User: My target is a bacterial VOC domain-containing protein, or possibly one domain of it. Where is my antibody Fv expected to bind?

Target: MSGDEGIGPATPLLIVSDVDRSLSHYVERLGFTCVVRSPAADAFFAIVERDAARIMLKSVGPEVSPLPNPQRHAWARWDVFIHAPDPASLAAELADRGVDLHQPLGVDDDDLLGLATMDPDGYVCFFGRPNT

Starting Fv: VH: QVQLQQSGPGLVKPSQTLSLTCAISGDSTNWNLYEYNWIRQSPSRGLEWLGRILYTYDTRNDYALSVKSRITINPDTSKNQFSLQLNSVTPEDTAVYYCARTTLYIKNRETIWGQGTLVTVSS VL: DIQMTQSPSSLSASVGDRVTITCRASQTIDDYLAWYQQKPGKAPKLLIYAASTLQSGVPSRFSGSGSGTDFTLTISSLQPEDFATYYCQQYSTKYTFGQGTKVEIK

Backbone model:
Amino acid sequence: MSGDEGIGPATPLLIVSDVDRSLSHYVERLGFTCVVRSPAADAFFAIVERDAARIMLKSVGPEVSPLPNPQRHAWARWDVFIHAPDPASLAAELADRGVDLHQPLGVDDDDLLGLATMDPDGYVCFFGRPNT
Amino acid sequence: QVQLQQSGPGLVKPSQTLSLTCAISGDSTNWNLYEYNWIRQSPSRGLEWLGRILYTYDTRNDYALSVKSRITINPDTSKNQFSLQLNSVTPEDTAVYYCARTTLYIKNRETIWGQGTLVTVSS
Amino acid sequence: DIQMTQSPSSLSASVGDRVTITCRASQTIDDYLAWYQQKPGKAPKLLIYAASTLQSGVPSRFSGSGSGTDFTLTISSLQPEDFATYYCQQYSTKYTFGQGTKVEIK
């Protein structure tokens, strides 16, 4: 019997301006799979997954704009940190898909090896791990 | 096993409000993963979709144009129920009314229907 | 609203026959098309969604095809338990059902 013995992984919820535009980014460019849409067509809510990573996307309405962390404060460079044990292989995959990276593969000032992508609303996902 | 159990009166007088409730039992329901529908069926109109709730931490409704001015569908998540109210009914609203729950998962469209309630609109 | 037109309205067939029912949408619905089976006194049962995807637990003799505006439900070898009324339903923009096709077994 599969039972969780502890708290599971976090699932961020991002407020986006257009769910289908966001889905194009996460599915077509970043290789996620869309597993939930509400409703089936012209969705205002979706869930995407890749391996253990899961992100919820919701369009609330024209009065509620996306507000990425990097737009709020210069220190806040990312919105989501996704563990990637092999960032170099991911960078190669994304290059094959024609994805321009927001932060190229490298070691940053926090000694993290990784890369970052920016979605259509300005949300930044960092994919990486500790450098050692 | 998930079941949808309908309740409400089977006879309604013209010009009054038709009210039905659909109770969900059997499993925990994550309202964000399902849509909740009301459908009716009569010999003259066949199957007719009336409306739905799309609950994603905030209720959104879609209603069929033919009933939009008269219909309200509400969730009651604390009771694990949703309801139908149809105002100003006429004998043409006589039908078997169904509630239904459909998964929002893309690789499945599992739908569970209530048992149906015949509502007769008559003096 | 998107109109859904089924054909034929009724048919009679023998056990073992191949049965074909068509459904036409008044505008494109891509593949947002479902097929339902309804037996007397029961709620409809989903057979096919996304035009061609068989719902879990549905016998493999049922199949669906089409996209855009023209869709087909096929029963490859009709069985006695397939006596029912069949409905198509679009779910591209809200929901609209076809008028139904009654299948009678000779």
């Amino acid at each position: 019997m599969s039972g969780d013995e502890g708290i599971g992984p976090a699932t961020p919820l991002l407020i986006v301006s257009d769910v289908d535009r966001s889905l194009s980014h996460y599915v077509e460019r970043l290789g996620f799979t869309c597993v939930v849409r509400s409703p089936a067509a012209d969705a205002f809510f979706a869930i995407v997954e890749r391996d253990a990573a899961r992100i919820m996307l919701k369009s609330v309405g024209p009065e509620v704009s996306p507000l990425p962390n990097p737009q709020r404060h210069a220190w806040a460079r990312w919105d989501v940190f996704i563990h990637a044990p092999d960032p170099a292989s991911l960078a190669a995959e994304l290059a094959d898909r024609g994805v321009d990276l927001h932060q190229p593969l490298g070691v940053d000032d926090d000694d993290l090896l990784g890369l970052a992508t920016m979605d259509p609303d300005g949300y930044v996902c960092f994919f990486g791990r500790p450098n050692t | 096993q998930v079941q949808l159990q309908q309740s409400g009166p089977g006879l309604v007088k013209p010009s009054q409000t038709l009210s039905l409730t659909c109770a969900i039992s059997g499993d925990s329901t994550n309202w964000n993963l399902y849509e909740y529908n009301w459908i009716r069926q009569s010999p003259s109109r066949g199957l007719e979709w009336l409306g739905r709730i799309l609950y994603t931490y905030d209720t959104r409704n879609d209603y069929a144009l033919s009933v939009k001015s008269r219909i309200t569908i509400n969730p009651d998540t604390s009771k694990n129920q949703f309801s139908l109210q149809l105002n100003s009914v006429t004998p043409e609203d006589t039908a078997v009314y169904y509630c239904a729950r459909t998964t929002l998962y893309i690789k499945n469209r599992e739908t569970i229907w209530g048992q149906g309630t015949l509502v007769t609109v008559s003096s | 609203d998107i109109q859904m037109t089924q054909s034929p309205s009724s048919l009679s067939a023998s056990v073992g026959d191949r049965v074909t029912i068509t459904c036409r949408a008044s505008q494109t619905i891509d593949d947002y098309l479902a097929w339902y089976q309804q037996k007397p006194g029961k709620a409809p049962k989903l057979l096919i969604y996304a035009a061609s995807t068989l719902q879990s637990g549905v016998p493999s003799r049922f199949s669906g095809s089409g996209s855009g505006t023209d869709f087909t439900l096929t029963i490859s070898s009709l069985q006695p338990e397939d006596f029912a009324t069949y409905y198509c339903q679009q779910y591209s923009t809200k929901y609209t059902f076809g008028q139904g096709t009654k299948v009678e077994i000779k």

Expert: The modelled site covers target strands that include Cys34 to Ser38, Phe44, Phe45, Met56 and Lys58, plus the loop from Pro39 to Asp42. All structures and binding effects here are computed, not measured. Numbering runs sequentially along each chain, without an antibody scheme.

User: Where does the light Ser92Thr mutant stand relative to the starting design?

Expert: Level with it in predicted binding, so the start remains the working design. In CDR-L3, serine only grazes target Ala41, whereas threonine rests against it and makes backbone-to-backbone hydrogen bonds with target Ala40 and Ala41. Light Tyr32 and Thr93 also gain contacts, but the heavy chain loses some, including the backbone bond from heavy Leu104 to target Arg37. The gains and losses may cancel.

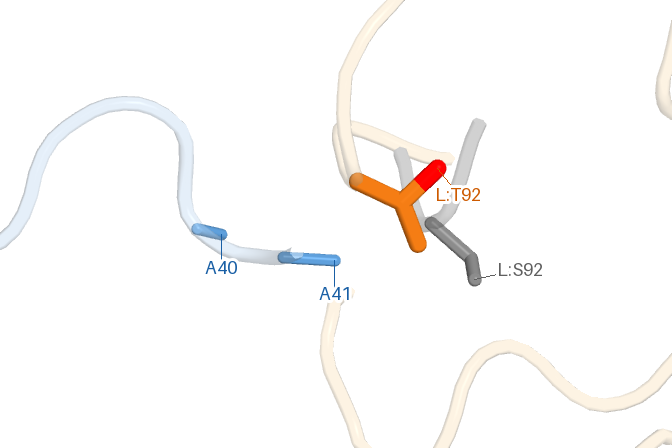
Light Ser92Thr beside target Ala40 and Ala41, with the old side chain gray, the new one orange and target residues blue. Only one of the repeated predictions is pictured each time, with dashes for its possible hydrogen bonds; the text counts only contacts that most of the models share.

User: Would ordering heavy Tyr57His give me a better binder?

Expert: No, a worse one is predicted. This CDR-H2 tyrosine brushes target Met56 and Lys58, and the histidine cannot be placed reliably. A smaller, more polar ring may suit that surface less well.

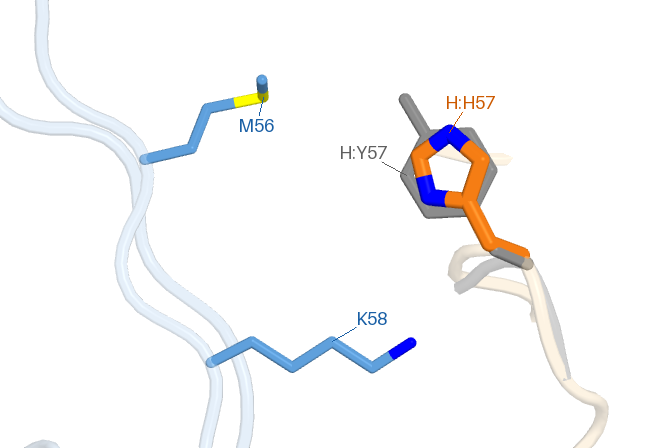
Heavy Tyr57His with target Met56 and Lys58.

User: Would heavy Tyr105Asp bind any differently from the working design?

Expert: Yes, it is predicted to bind far more weakly. The tyrosine, in CDR-H3, lies against target Val36, while the aspartate's position is uncertain. Putting a short, charged group where a ring covers a valine probably sacrifices hydrophobic contact.

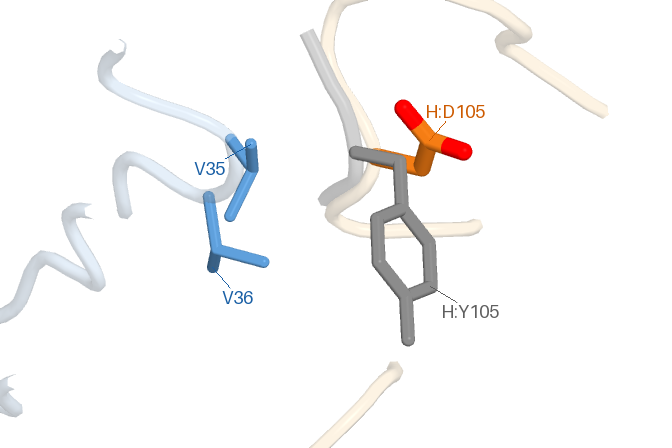
Heavy Tyr105Asp with target Val35 and Val36.

User: Light Tyr32Phe would impair recognition of the target. True?

Expert: Not true; predicted recognition stays steady, and the working design is unchanged. Either ring at this CDR-L1 position sits against target Ala40 and Ala41, suggesting that the hydroxyl adds little in this design.

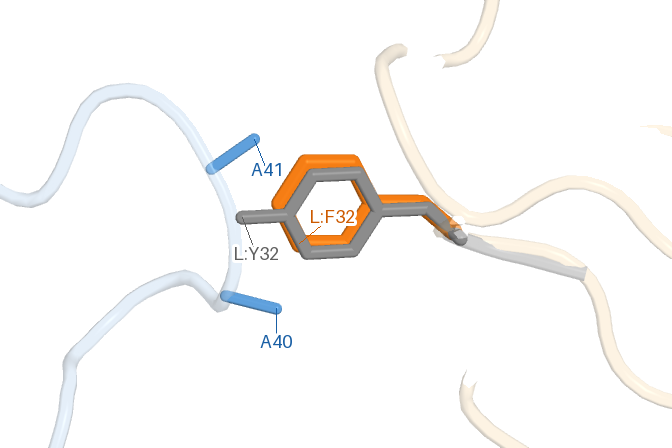
Light Tyr32Phe with target Ala40 and Ala41.

User: Is binding lost with heavy Lys107Asp?

Expert: No, predicted binding improves, and this mutant becomes the working design. Neither residue at this CDR-H3 position keeps a lasting contact with the target. Elsewhere, heavy Leu33 now meets target Ile47, heavy Tyr105 reaches target Val35, and light Ser92 makes a backbone hydrogen bond with target Ala41. Heavy Leu54 lets go of target Pro39, and heavy Thr56 of target Phe44 and Lys58. The charge reversal may act indirectly, by changing how the loops settle.

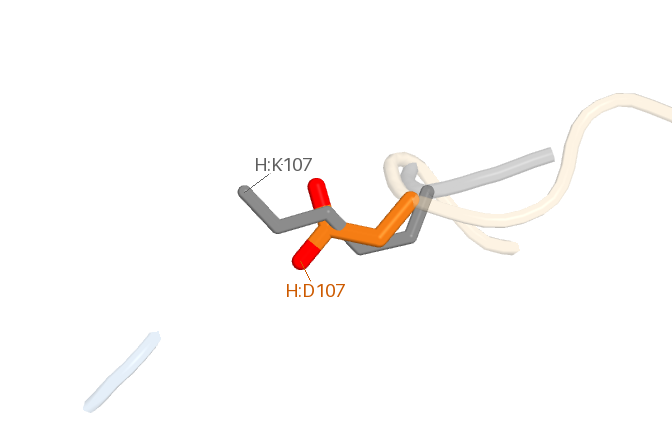
Heavy Lys107Asp, with no target residue close enough to show.

User: Where does light Ser92Thr stand against this new working design?

Expert: Behind it in predicted binding, so the edit is left out. Serine already bonds to the backbone of target Ala41, and threonine adds a backbone bond to target Ala40. Light Thr93 and heavy Thr56 gain contacts too. However, heavy Leu33 leaves target Ile47, and heavy Asp58 loses a salt bridge to target Lys58. Those losses may outweigh the gains.

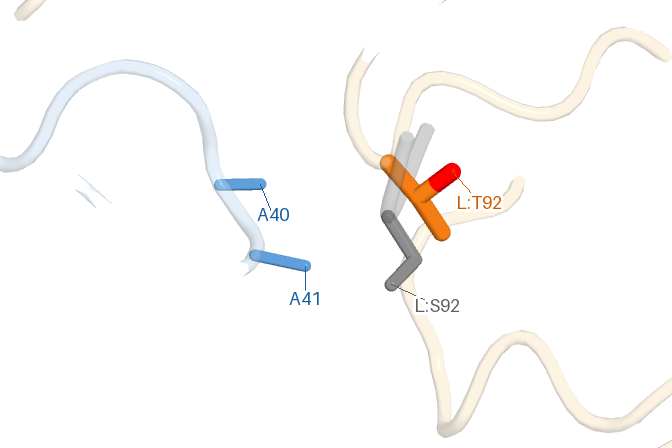
Light Ser92Thr with target Ala40 and Ala41.

User: Would ordering light Tyr32Phe give me a better binder than I have now?

Expert: No, the prediction is a far worse one. In the working design, the tyrosine both touches target Ala40 and hydrogen-bonds to its backbone. Phenylalanine keeps the touch but lacks the bond. Heavy Leu33 also loses target Ile47, although heavy Thr56 and Leu104 gain contacts. The hydroxyl, dispensable earlier, seems to matter once heavy Asp107 is present.

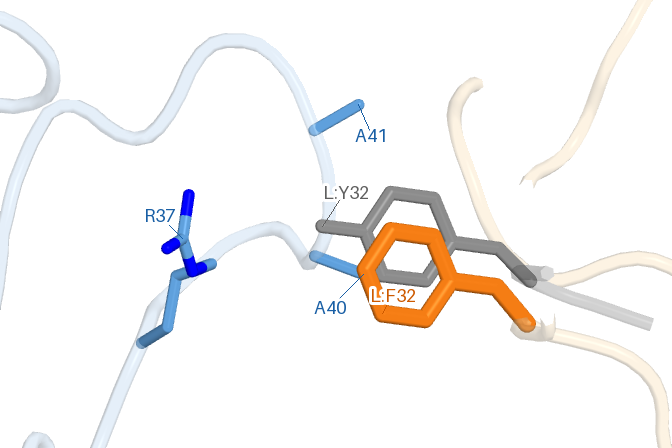
Light Tyr32Phe with target Arg37, Ala40 and Ala41.

User: Would heavy Ile106Pro leave the Fv binding any differently?

Expert: Yes, much more weakly, by the prediction. This CDR-H3 isoleucine lies along target Cys34, Val35 and Val36, and its backbone hydrogen-bonds with that of Val35. The proline has no dependable modelled position. Because proline lacks an amide hydrogen and restricts the backbone, it probably disrupts this pairing with the strand.

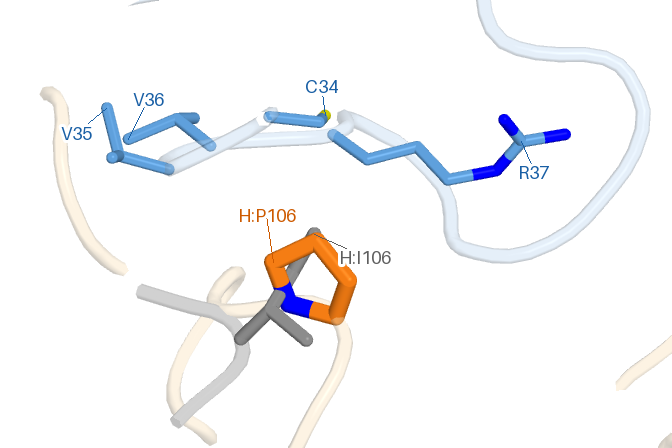
Heavy Ile106Pro with target Cys34, Val35, Val36 and Arg37.

User: Heavy Tyr34Leu would impair recognition. True?

Expert: Not true; recognition is predicted to improve, and the edit joins heavy Lys107Asp in the working design. Neither tyrosine nor leucine at this CDR-H1 position touches the target consistently, so contacts do not explain the gain. The smaller side chain might let nearby loops sit differently.

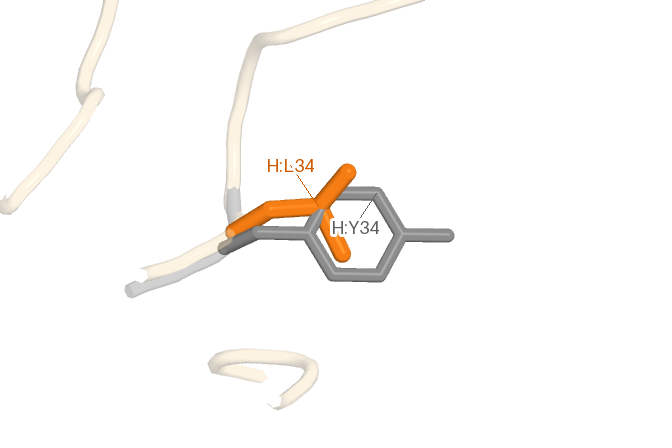
Heavy Tyr34Leu, with no target residue near enough to draw.

User: Is binding lost with heavy Tyr57Leu?

Expert: Yes, predicted binding declines sharply. The tyrosine now rests on target Phe45 and Met56. Leucine keeps both partners and even adds target Leu13, so the contacts alone do not account for the drop. Since histidine also fares worse, this patch may prefer a large aromatic ring, the tyrosine hydroxyl, or both.

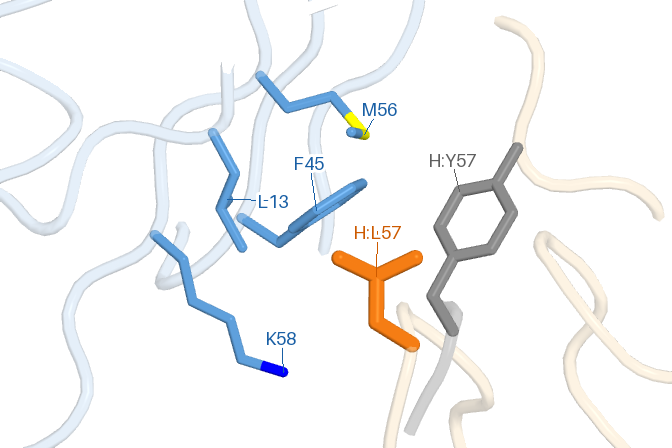
Heavy Tyr57Leu with target Leu13, Phe45, Met56 and Lys58.

User: Where does heavy Asp58Ser stand relative to the working design?

Expert: About level in computed binding, so it is not carried forward. In this comparison the CDR-H2 aspartate only skims target Lys58, while serine hydrogen-bonds to it. Either small polar residue appears acceptable beside that lysine.

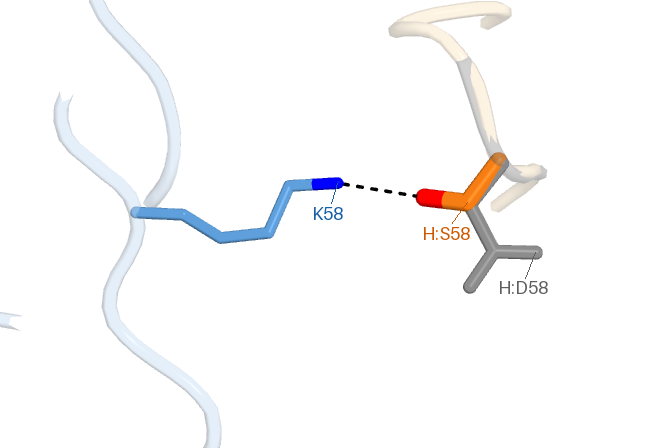
Heavy Asp58Ser with target Lys58.

User: Would I get a better binder by ordering heavy Leu104Tyr?

Expert: No, a much worse one is expected. This CDR-H3 leucine makes only glancing contact with target Val35 through Ser38, and the tyrosine's placement is unresolved. The bulkier ring may not fit between loop and strand: light contact need not mean spare room.

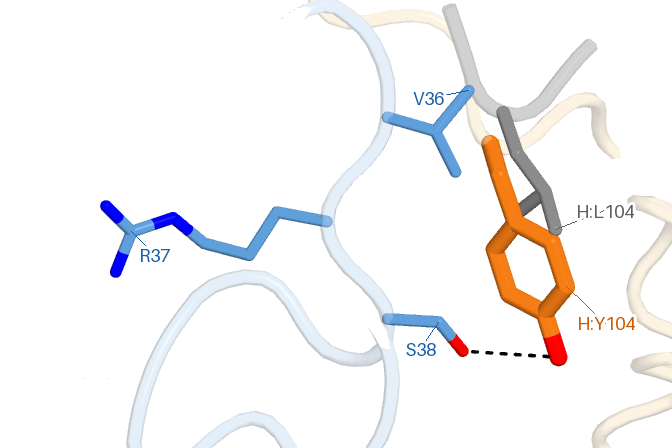
Heavy Leu104Tyr with target Val36, Arg37 and Ser38.

User: Would light Ser92Thr make the present working design bind any differently?

Expert: Yes, it is predicted to bind more strongly, and the edit is kept. Serine has a backbone hydrogen bond with target Ala41. Threonine retains it, adds one with target Ala40 and nestles against Ala41, plausibly helped by its extra methyl group. This time no losses show up elsewhere. Heavy Tyr34Leu is the only sequence difference since this edit's previous appearance, so it may let the light chain gain without a cost to the heavy chain.

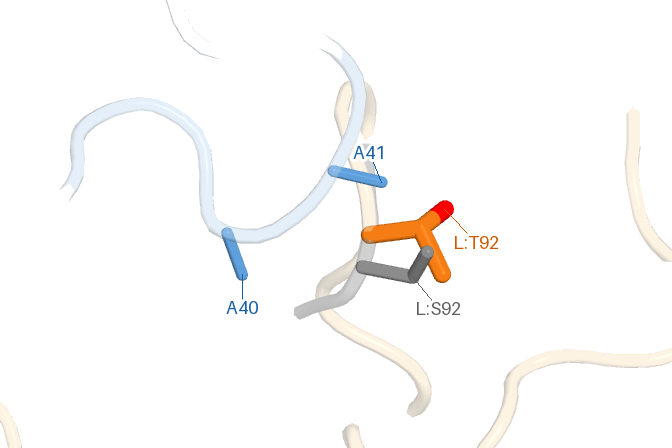
Light Ser92Thr with target Ala40 and Ala41.

User: Light Thr93Ser would impair recognition. True?

Expert: Not true; modelled recognition holds about steady, and the working design keeps threonine. That CDR-L3 residue presses on target Pro39 and Ala41, which serine scarcely reaches. The packing from its methyl group apparently contributes little.

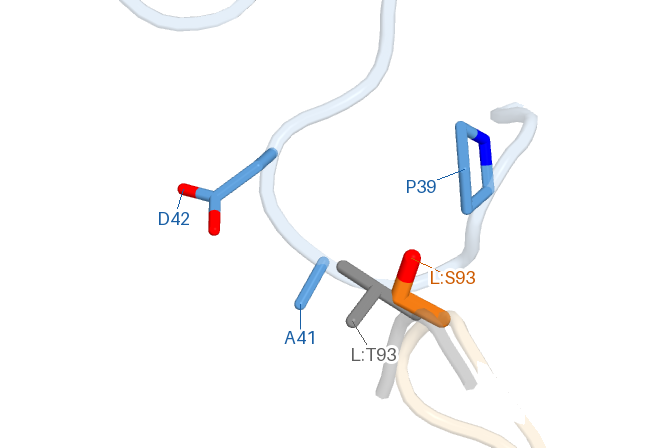
Light Thr93Ser with target Pro39, Ala41 and Asp42.

User: Which design comes out best overall?

Expert: The one with heavy Tyr34Leu + heavy Lys107Asp + light Ser92Thr. Its predicted binding is far better than the start's, though confidence in the modelled interface is moderate.

Final Fv: VH: QVQLQQSGPGLVKPSQTLSLTCAISGDSTNWNLLEYNWIRQSPSRGLEWLGRILYTYDTRNDYALSVKSRITINPDTSKNQFSLQLNSVTPEDTAVYYCARTTLYIDNRETIWGQGTLVTVSS VL: DIQMTQSPSSLSASVGDRVTITCRASQTIDDYLAWYQQKPGKAPKLLIYAASTLQSGVPSRFSGSGSGTDFTLTISSLQPEDFATYYCQQYTTKYTFGQGTKVEIK

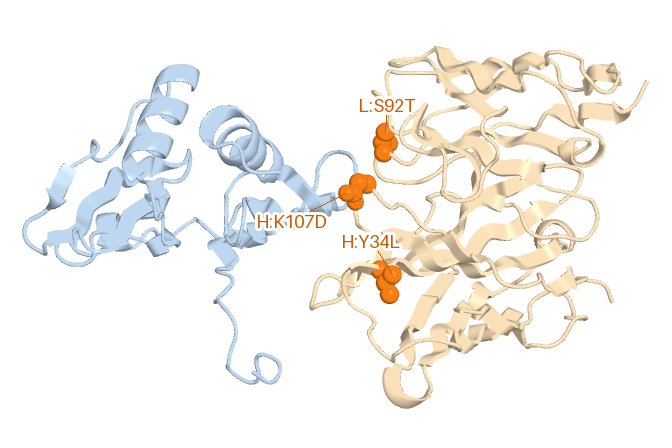
The whole final complex, with the target pale blue, the binder pale orange and side chains that differ from the start as orange spheres.

User: What does this target want from a binder?

Expert: The predictions favor hydrophobic side chains on the target's strands and hydrogen bonds to its loop. Heavy Tyr105 and Ile106 cover the target stretch from Cys34 to Val36, with Ile106 also pairing backbone to backbone. Heavy Tyr57 supplies a large ring against target Phe45 and Met56. Around them, heavy Leu33 meets target Val36 and Ile47, heavy Leu54 and Arg60 meet target Phe44, and heavy Thr56 meets target Phe45, though no mutant tests those positions.

At target Ala40 and Ala41, the predictions favor light Thr92 and light Tyr32, which also hydrogen-bonds to target Arg37 in the final design. Both preferences depend on the rest of the Fv, so an edit can be worth revisiting after other changes. Heavy Leu34 and Asp107 are favored without steady target contact. Serine is tolerated in place of light Thr93 or heavy Asp58, although the latter forms a salt bridge with target Lys58 in the final model.

The predictions argue against tyrosine at heavy 104, aspartate at heavy 105, proline at heavy 106, histidine or leucine at heavy 57, and removing the hydroxyl of light Tyr32 once it bonds to the target.